# Editing a minibinder against tubulin–tyrosine ligase

A tyrosine on a loop of the target, tubulin–tyrosine ligase, met both a strand and a helix of a 68-residue minibinder.

Target sequence: MLHFCLLYNRSWVLLDTNYNIYLFREGVLRTASESYNADDLDATLGHLTNHCLQLELSPNFGAYEEGNEMFYDEFNRYLWKKSFVTMETAIIPQIKEIIKKCLSIVKERICTSCLGYQSFQLFGFDFMLDDDLKIWLLEINGAPACAQKLLPDLARSLVQTAIDPIYPPSDPGGRGENWFNRIT

Starting binder: MRIFTLYERTENGPIPLAVFSIDDDDDDDDNEIIVEEVLRSYERIVEEQGENISYDVLTEEEFEEMIR

Modelled complex:
Amino acid sequence: MLHFCLLYNRSWVLLDTNYNIYLFREGVLRTASESYNADDLDATLGHLTNHCLQLELSPNFGAYEEGNEMFYDEFNRYLWKKSFVTMETAIIPQIKEIIKKCLSIVKERICTSCLGYQSFQLFGFDFMLDDDLKIWLLEINGAPACAQKLLPDLARSLVQTAIDPIYPPSDPGGRGENWFNRIT
Amino acid sequence: MRIFTLYERTENGPIPLAVFSIDDDDDDDDNEIIVEEVLRSYERIVEEQGENISYDVLTEEEFEEMIR
């Protein structure tokens, strides 16, 4: 084989005052802008150190998903055809473990539980997914961009997770489902 | 960095109640939808919880000065 596909994944993570960690239900996948050759030793060594590698997943990747982006339902169809797995069975468990480890390492610097107020912070975690379905952390962003399709659900779910438990709204029924899942 | 601070006004100064922080990227309009939803919730809380509750959008330096 002369080409591998690498995928970029963006996941959104919420951290609250009690150091509970929440992972957003959806995420984004994008192809890397370059193909990479598995027989090329320099390319093999390089793909672990590059922040942005592009994959060719299909000719139509991004054509149906706003701004060259794929969401988990379409990617699950690809994963099932290729390997009989899904995001939930093969990818999300890896993502959860990396998020928990990274935030555990920095806990003393950013934990706010002793300050007497409720704080919450939104992160974007950027991962690379290789053709062996292994996840690699690339970057953690404190000002995460979000795909337009996901913004209403992300904003709603942030408030439902971080604010509403402390200050319950009088009429919560019109809001929709909370898409943050606690992972701690 | 912008720090969206819900606080109580007291005789001894403001006391923070809820704090949302986000690094600000001037080229990223997506954060404004998130910010609007947080601020809408803060406005509801101010209306429902009493006259001495307010919110403000602070820089990191301004927030550190508030909690000194």
């Amino acid at each position: 084989m002369l080409h591998f596909c690498l995928l970029y994944n963006r996941s959104w993570v919420l951290l609250d005052t009690n150091y509970n960690i929440y992972l957003f239900r959806e995420g984004v996948l994008r192809t890397a802008s370059e193909s990479y050759n598995a027989d090329d030793l320099d390319a093999t060594l390089g793909h672990l150190t590059n922040h942005c590698l592009q994959l060719e997943l299909s000719p139509n990747f991004g054509a149906y998903e706003e701004g060259n982006e794929m969401f988990y339902d379409e990617f699950n169809r690809y994963l099932w055809k290729k390997s009989f797995v899904t995001m939930e069975t093969a990818i999300i468990p890896q993502i959860k473990e990396i998020i928990k480890k990274c935030l555990s390492i920095v806990k003393e610097r950013i934990c706010t539980s002793c300050l007497g107020y409720q704080s919450f912070q939104l992160f974007g975690f950027d991962f690379m997914l290789d053709d062996d379905l292994k996840i690699w952390l690339l970057e953690i962003n404190g000002a995460p961009a979000c795909a337009q399709k996901l913004l209403p659900d992300l904003a709603r779910s942030l408030v439902q997770t971080a604010i509403d438990p402390i200050y319950p709204p009088s009429d919560p029924g019109g809001r929709g489902e909370n898409w943050f899942n606690r992972i701690t | 960095m912008r720090i969206f601070t819900l606080y109580e006004r007291t005789e001894n100064g403001p006391i923070p109640l809820a704090v949302f922080s986000i690094d600000d990227d001037d080229d990223d309009d997506d954060n404004e939808i998130i910010v609007e939803e947080v601020l809408r919730s803060y406005e509801r809380i101010v209306e429902e919880q009493g006259e001495n509750i307010s919110y403000d959008v602070l820089t990191e330096e301004e927030f550190e000065e508030m909690i000194r």

That residue, Tyr167, touched the binder's Leu6, Ile45 and Gln49. The binder's second strand paired with the target's Gln118 and Phe120, while its first helix lay along Leu151, Ala155, Val159 and Ile163. Residues numbered above 68 always belong to the target.

All structures and outcomes here are predictions, with no measurements behind them. Each mutant was made from and compared with the reference, the best design so far, and its edits were carried forward only where stated.

## Val19 to Ala, Phe20 to Arg, Asp23 to Lys and Asp28 to Glu

On the second strand, Val19 touched Tyr117 and Phe20 met Phe120 and Leu158. In the following loop, Asp23 contacted Gly142 and Ala143, and Asp28 reached Ala145. Predicted affinity fell sharply, and the binder could not be placed reliably. Arginine may have suited the nonpolar patch poorly, though no edit was isolated.

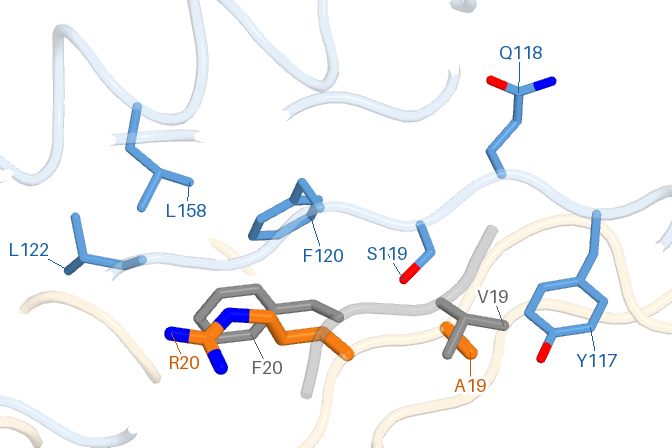
Val19 to Ala and Phe20 to Arg (old side chains gray, new orange) beside target Tyr117, Phe120 and Leu158 (blue). In every panel, a dashed line is a polar contact in that particular model; the discussion ignores those that don't recur across predictions.

## Asp26 to Glu

Loop residue Asp26 had no lasting contact with the target. The mutant scored level with the reference. Glutamate found no partner either, which probably made its extra length irrelevant.

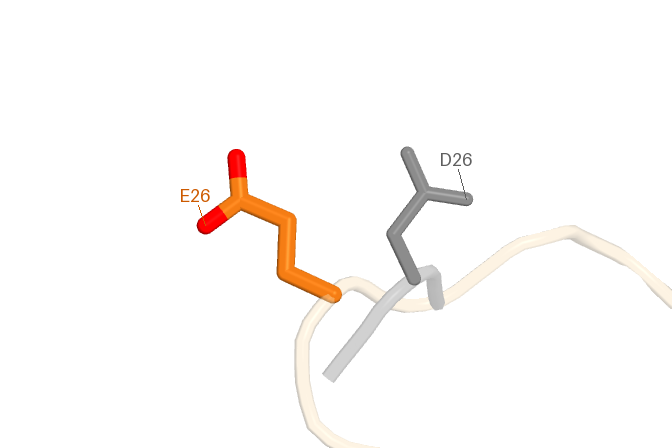
Asp26 to Glu, with no target residue near enough to draw.

## Glu37 to Met

Glu37, in the first helix, rested against Ala155 and Val159. This mutant scored below the reference. Methionine kept only Ala155, although Val38 gained Ile163. Glutamate may fit better because it combines packing with a tip that tolerates water.

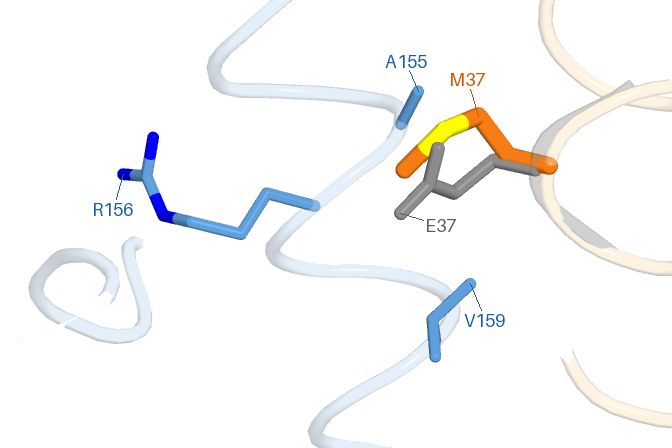
Glu37 to Met near target Ala155, Arg156 and Val159.

## Ala18 to Val

Ala18, on the second strand, only grazed Gln118. Predicted affinity rose, and the mutant became the reference. Valine reached Phe120 and Tyr167, while Asp30 gained Ala145. The branched side chain, well suited to strands, probably filled space between the aromatic rings.

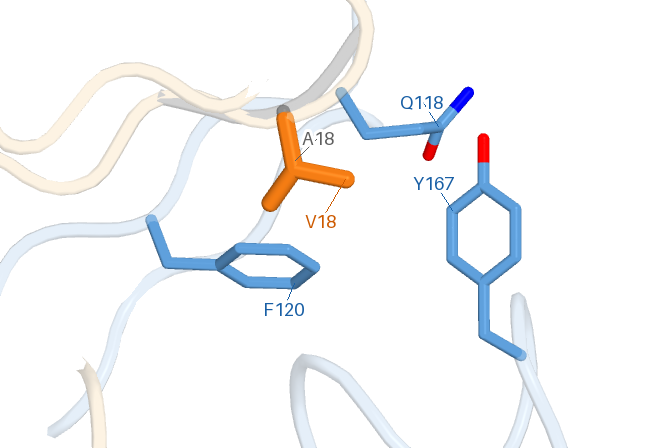
Ala18 to Val with target Gln118, Phe120 and Tyr167.

## Leu17 to Met, Phe20 to Leu and Asp23 to Asn

Leu17 and Asp23 made backbone hydrogen bonds to Gln118 and Gly142, respectively, and Phe20 touched Phe120 and Leu158. Predicted affinity hardly moved. Those contacts survived, suggesting conservative replacements, but additions such as Met17 against Tyr167 brought no net benefit.

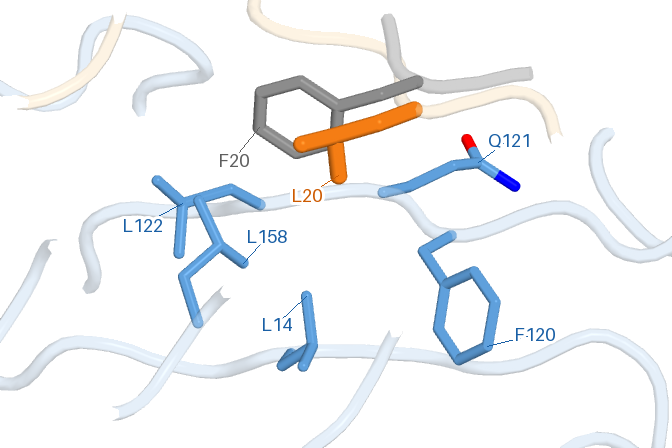
Phe20 to Leu among target Phe120, Leu122 and Leu158.

## Glu37 to Ile

The reference still held Glu37 against Ala155 and Val159. With isoleucine, predicted affinity fell. Ile37 retained only Ala155, Ser41 lost Val159, and Asp30 lost Ala145. As with methionine, a nonpolar replacement apparently seated the helix less well.

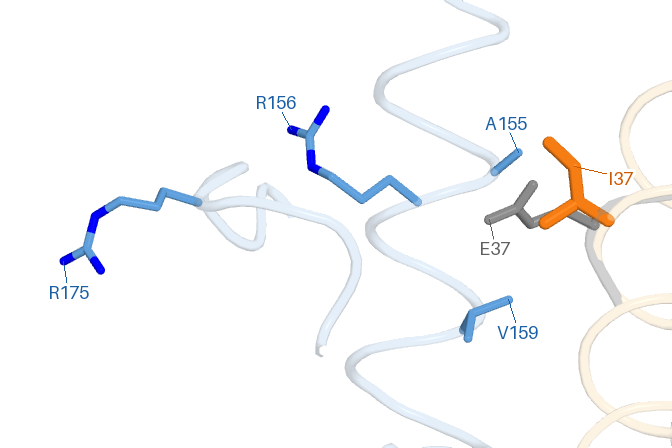
Glu37 to Ile near target Ala155, Arg156, Val159 and Arg175.

## Val18 to Ala, Arg44 to Lys and Phe63 to Lys

Val18 touched Phe120 and Tyr167, and Phe63, in the second helix, met Tyr117. Arg44, in the first, formed a salt bridge with Asp164 and hydrogen bonds to the backbone of Tyr167 and Pro168. The mutant scored far below the reference. All these contacts vanished, so the cost may have been shared. Lysine preserved the charge at position 44 but lacked arginine's broad hydrogen-bonding group.

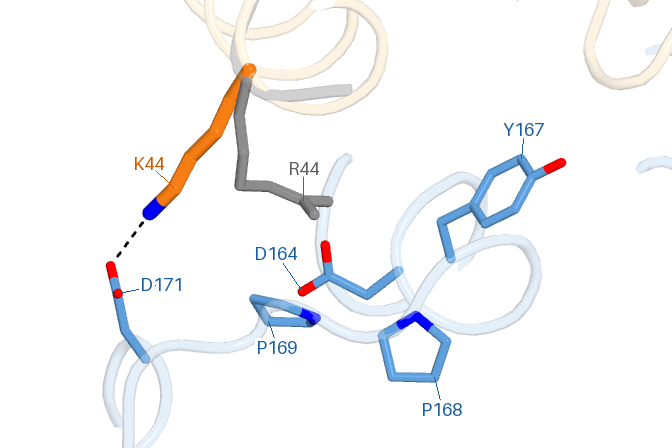
Arg44 to Lys beside target Asp164, Tyr167, Pro168 and Pro169.

## Glu48 to Asp

From the first helix, Glu48 hydrogen-bonded to Ser170. Predicted affinity stayed about the same. The shorter aspartate lost the bond, which was presumably worth little in competition with water.

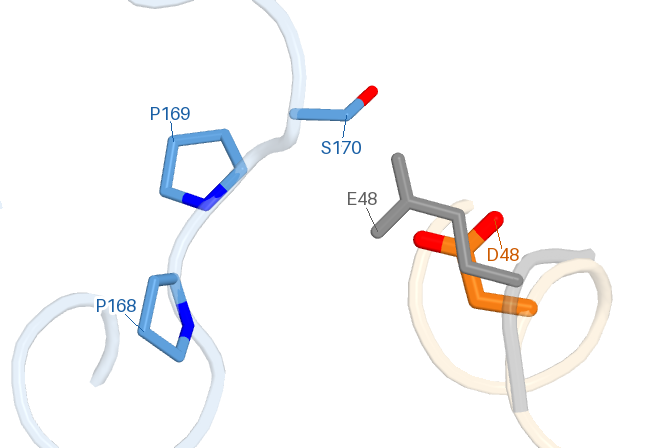
Glu48 to Asp near target Pro168, Pro169 and Ser170.

## Phe63 to Ala

The ring of Phe63 leaned on Tyr117. Without it, the design scored below the reference. Alanine could not reach the target, and a new contact between Ile67 and Tyr117 apparently failed to replace the aromatic packing.

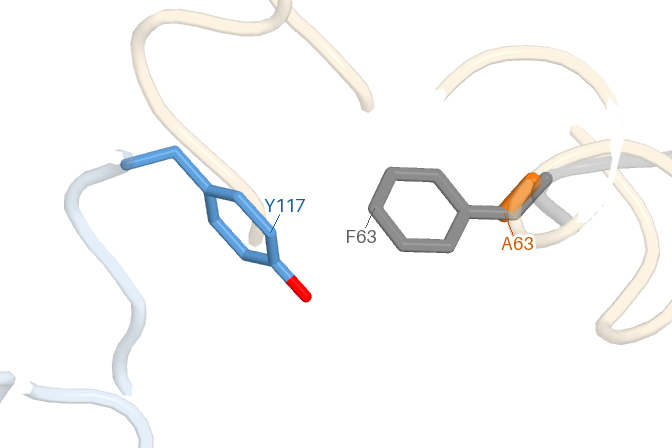
Phe63 to Ala beside target Tyr117.

## Tyr42 to Glu

Tyr42, in the first helix, lay against Ile163. The edit lowered predicted affinity. Glutamate made no stable contact, plausibly because a carboxylate is a poor partner for isoleucine.

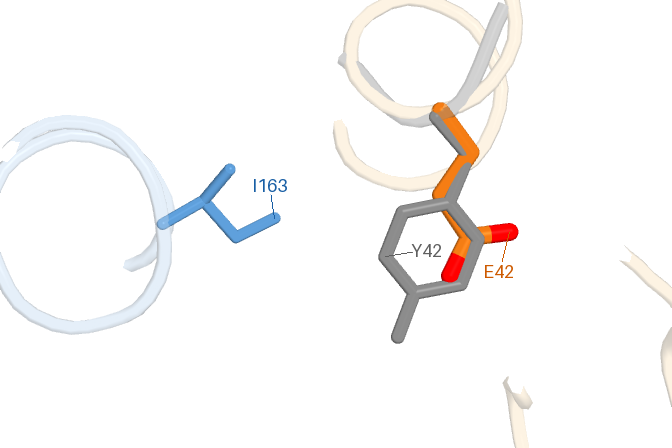
Tyr42 to Glu beside target Ile163.

## Ser21 to Ala

In the reference, strand residue Ser21 only brushed Phe120 and Gln121. The mutant scored about the same. Alanine had no persistent contact, suggesting that the hydroxyl had contributed little.

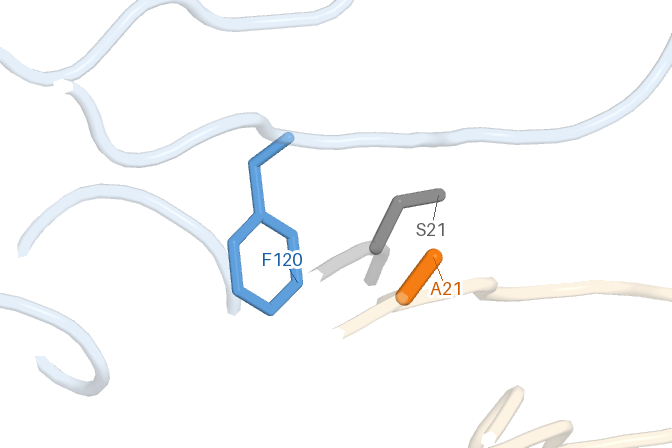
Ser21 to Ala near target Phe120.

## Val38 to Met, Ser41 to Lys and Phe63 to Tyr

In the first helix, Val38 skimmed Leu158, Val159 and Ile163, and Ser41 sat against the latter two. Phe63 touched Tyr117. Predicted affinity fell, even though Met38 packed more extensively and Tyr63 hydrogen-bonded to Tyr117. Lys41 took over Arg44's links to Asp164 and the Tyr167 backbone, so the new contacts may have displaced better ones.

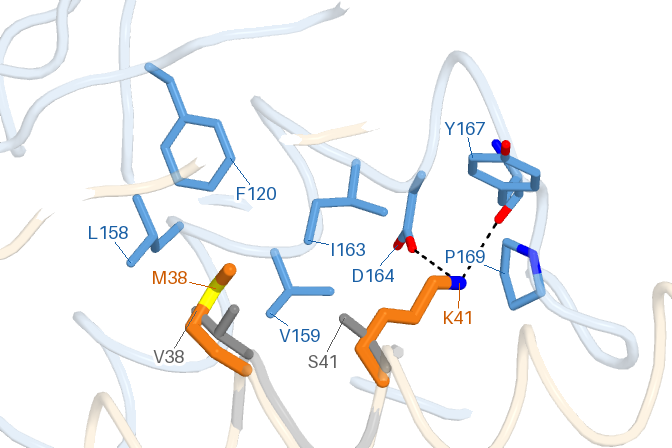
Ser41 to Lys and Val38 to Met with target Phe120, Ile163, Asp164 and Tyr167.

## Leu6 to Phe, Pro16 to Arg, Ile33 to Arg and Arg44 to Gly

Strand residues Leu6 and Pro16 touched Tyr167 and Tyr117, respectively. In the first helix, Ile33 met Leu151 and Arg44 paired with Asp164. The mutant scored far below the reference, with no dependable binding arrangement. Charges at nonpolar contacts and a helix-weakening glycine could all have contributed.

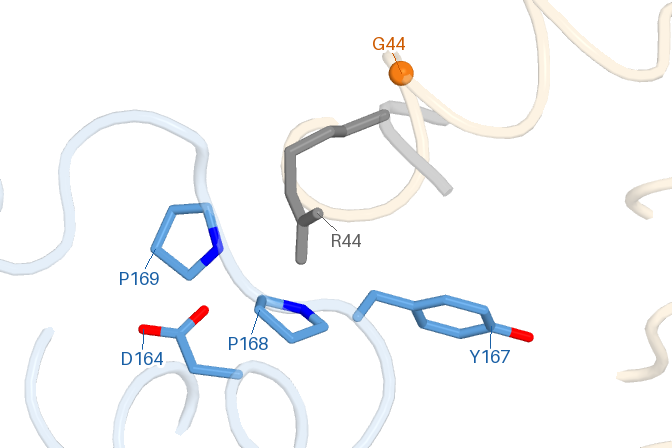
Arg44 to Gly near target Asp164, Tyr167 and Pro169.

## Leu6 to His, Glu37 to Tyr, Ser41 to Val and Gln49 to Lys

Leu6 and Gln49 contacted Tyr167, while Glu37 and Ser41 shared Val159. A large fall in predicted affinity followed. Lys49 kept Tyr167 but His6 lost it, and Tyr37 and Val41 touched only Ile163. Thinner packing in both regions was a plausible cause.

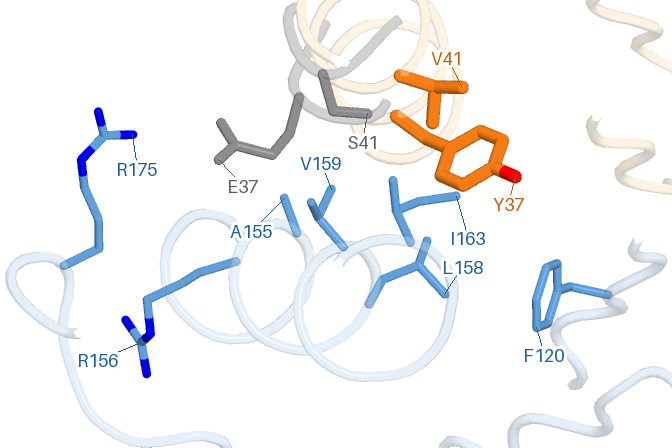
Glu37 to Tyr and Ser41 to Val facing target Ala155, Val159 and Ile163.

## Phe20 to Gly, Ser21 to Ile and Asp26 to Glu

Phe20 rested on Phe120 and Leu158, Ser21 lightly touched Phe120 and Gln121, and Asp26 grazed Ala143. The mutant scored above the reference and replaced it. Gly20 kept little contact and Glu26 none, but Ile21 packed against Gln121 and made backbone hydrogen bonds with Phe120 and Leu122. Val18 also gained Ile166. Better strand pairing may have outweighed the lost ring, though no edit can be credited alone.

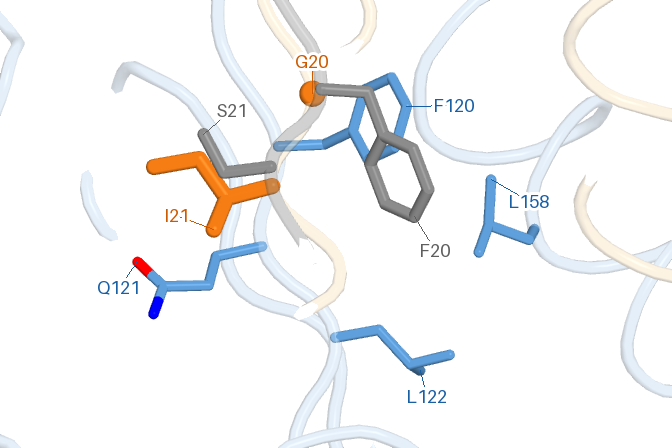
Ser21 to Ile and Phe20 to Gly alongside target Phe120, Gln121, Leu122 and Leu158.

## Val38 to Ile, Gln49 to Leu, Glu51 to Pro and Asn52 to Ser

Val38 now touched Phe120 and Gln49 met Tyr167, while loop residues Glu51 and Asn52 had no regular partners. Predicted affinity rose, making this mutant the reference. Ile38 added Leu158, perhaps using space vacated by Phe20, and Leu49 offered Tyr167 a nonpolar surface. Pro51 and Ser52 stayed off the target, although an effect on loop shape remained possible.

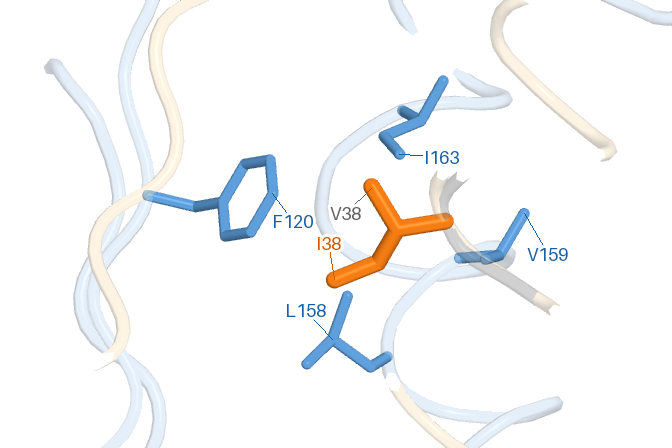
Val38 to Ile among target Phe120, Leu158, Val159 and Ile163.

## What this target wants from a binder

That last mutant was the best overall, scoring far above the start with a confidently predicted interface. It carried forward Val18, Gly20, Ile21, Glu26, Ile38, Leu49, Pro51 and Ser52.

Final binder: MRIFTLYERTENGPIPLVVGIIDDDEDDDDNEIIVEEILRSYERIVEELGPSISYDVLTEEEFEEMIR

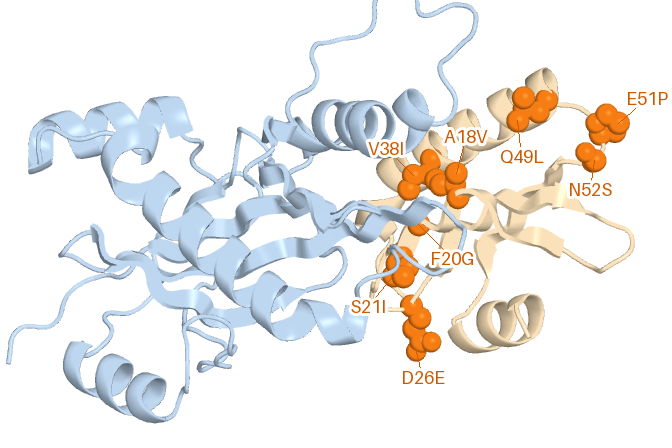
The final complex, with the target pale blue, the binder pale orange and the changed side chains as orange spheres.

The predictions favored a binder strand paired with the target from Gln118 to Leu122, with valine at position 18 reaching Phe120 and Tyr167. Isoleucines at 21 and 38, glycine at 20 and leucine at 49 were favored only within groups of edits.

They also favored aromatic side chains at 42 and 63 against Ile163 and Tyr117, and glutamate over methionine or isoleucine at 37. Combined edits suggested keeping Arg44 paired with Asp164, and nonpolar residues at 6, 16 and 33. Positions 26 and 48 accepted either acidic residue. The likely things to avoid were charges on nonpolar contacts and a lysine at 41 competing with Arg44.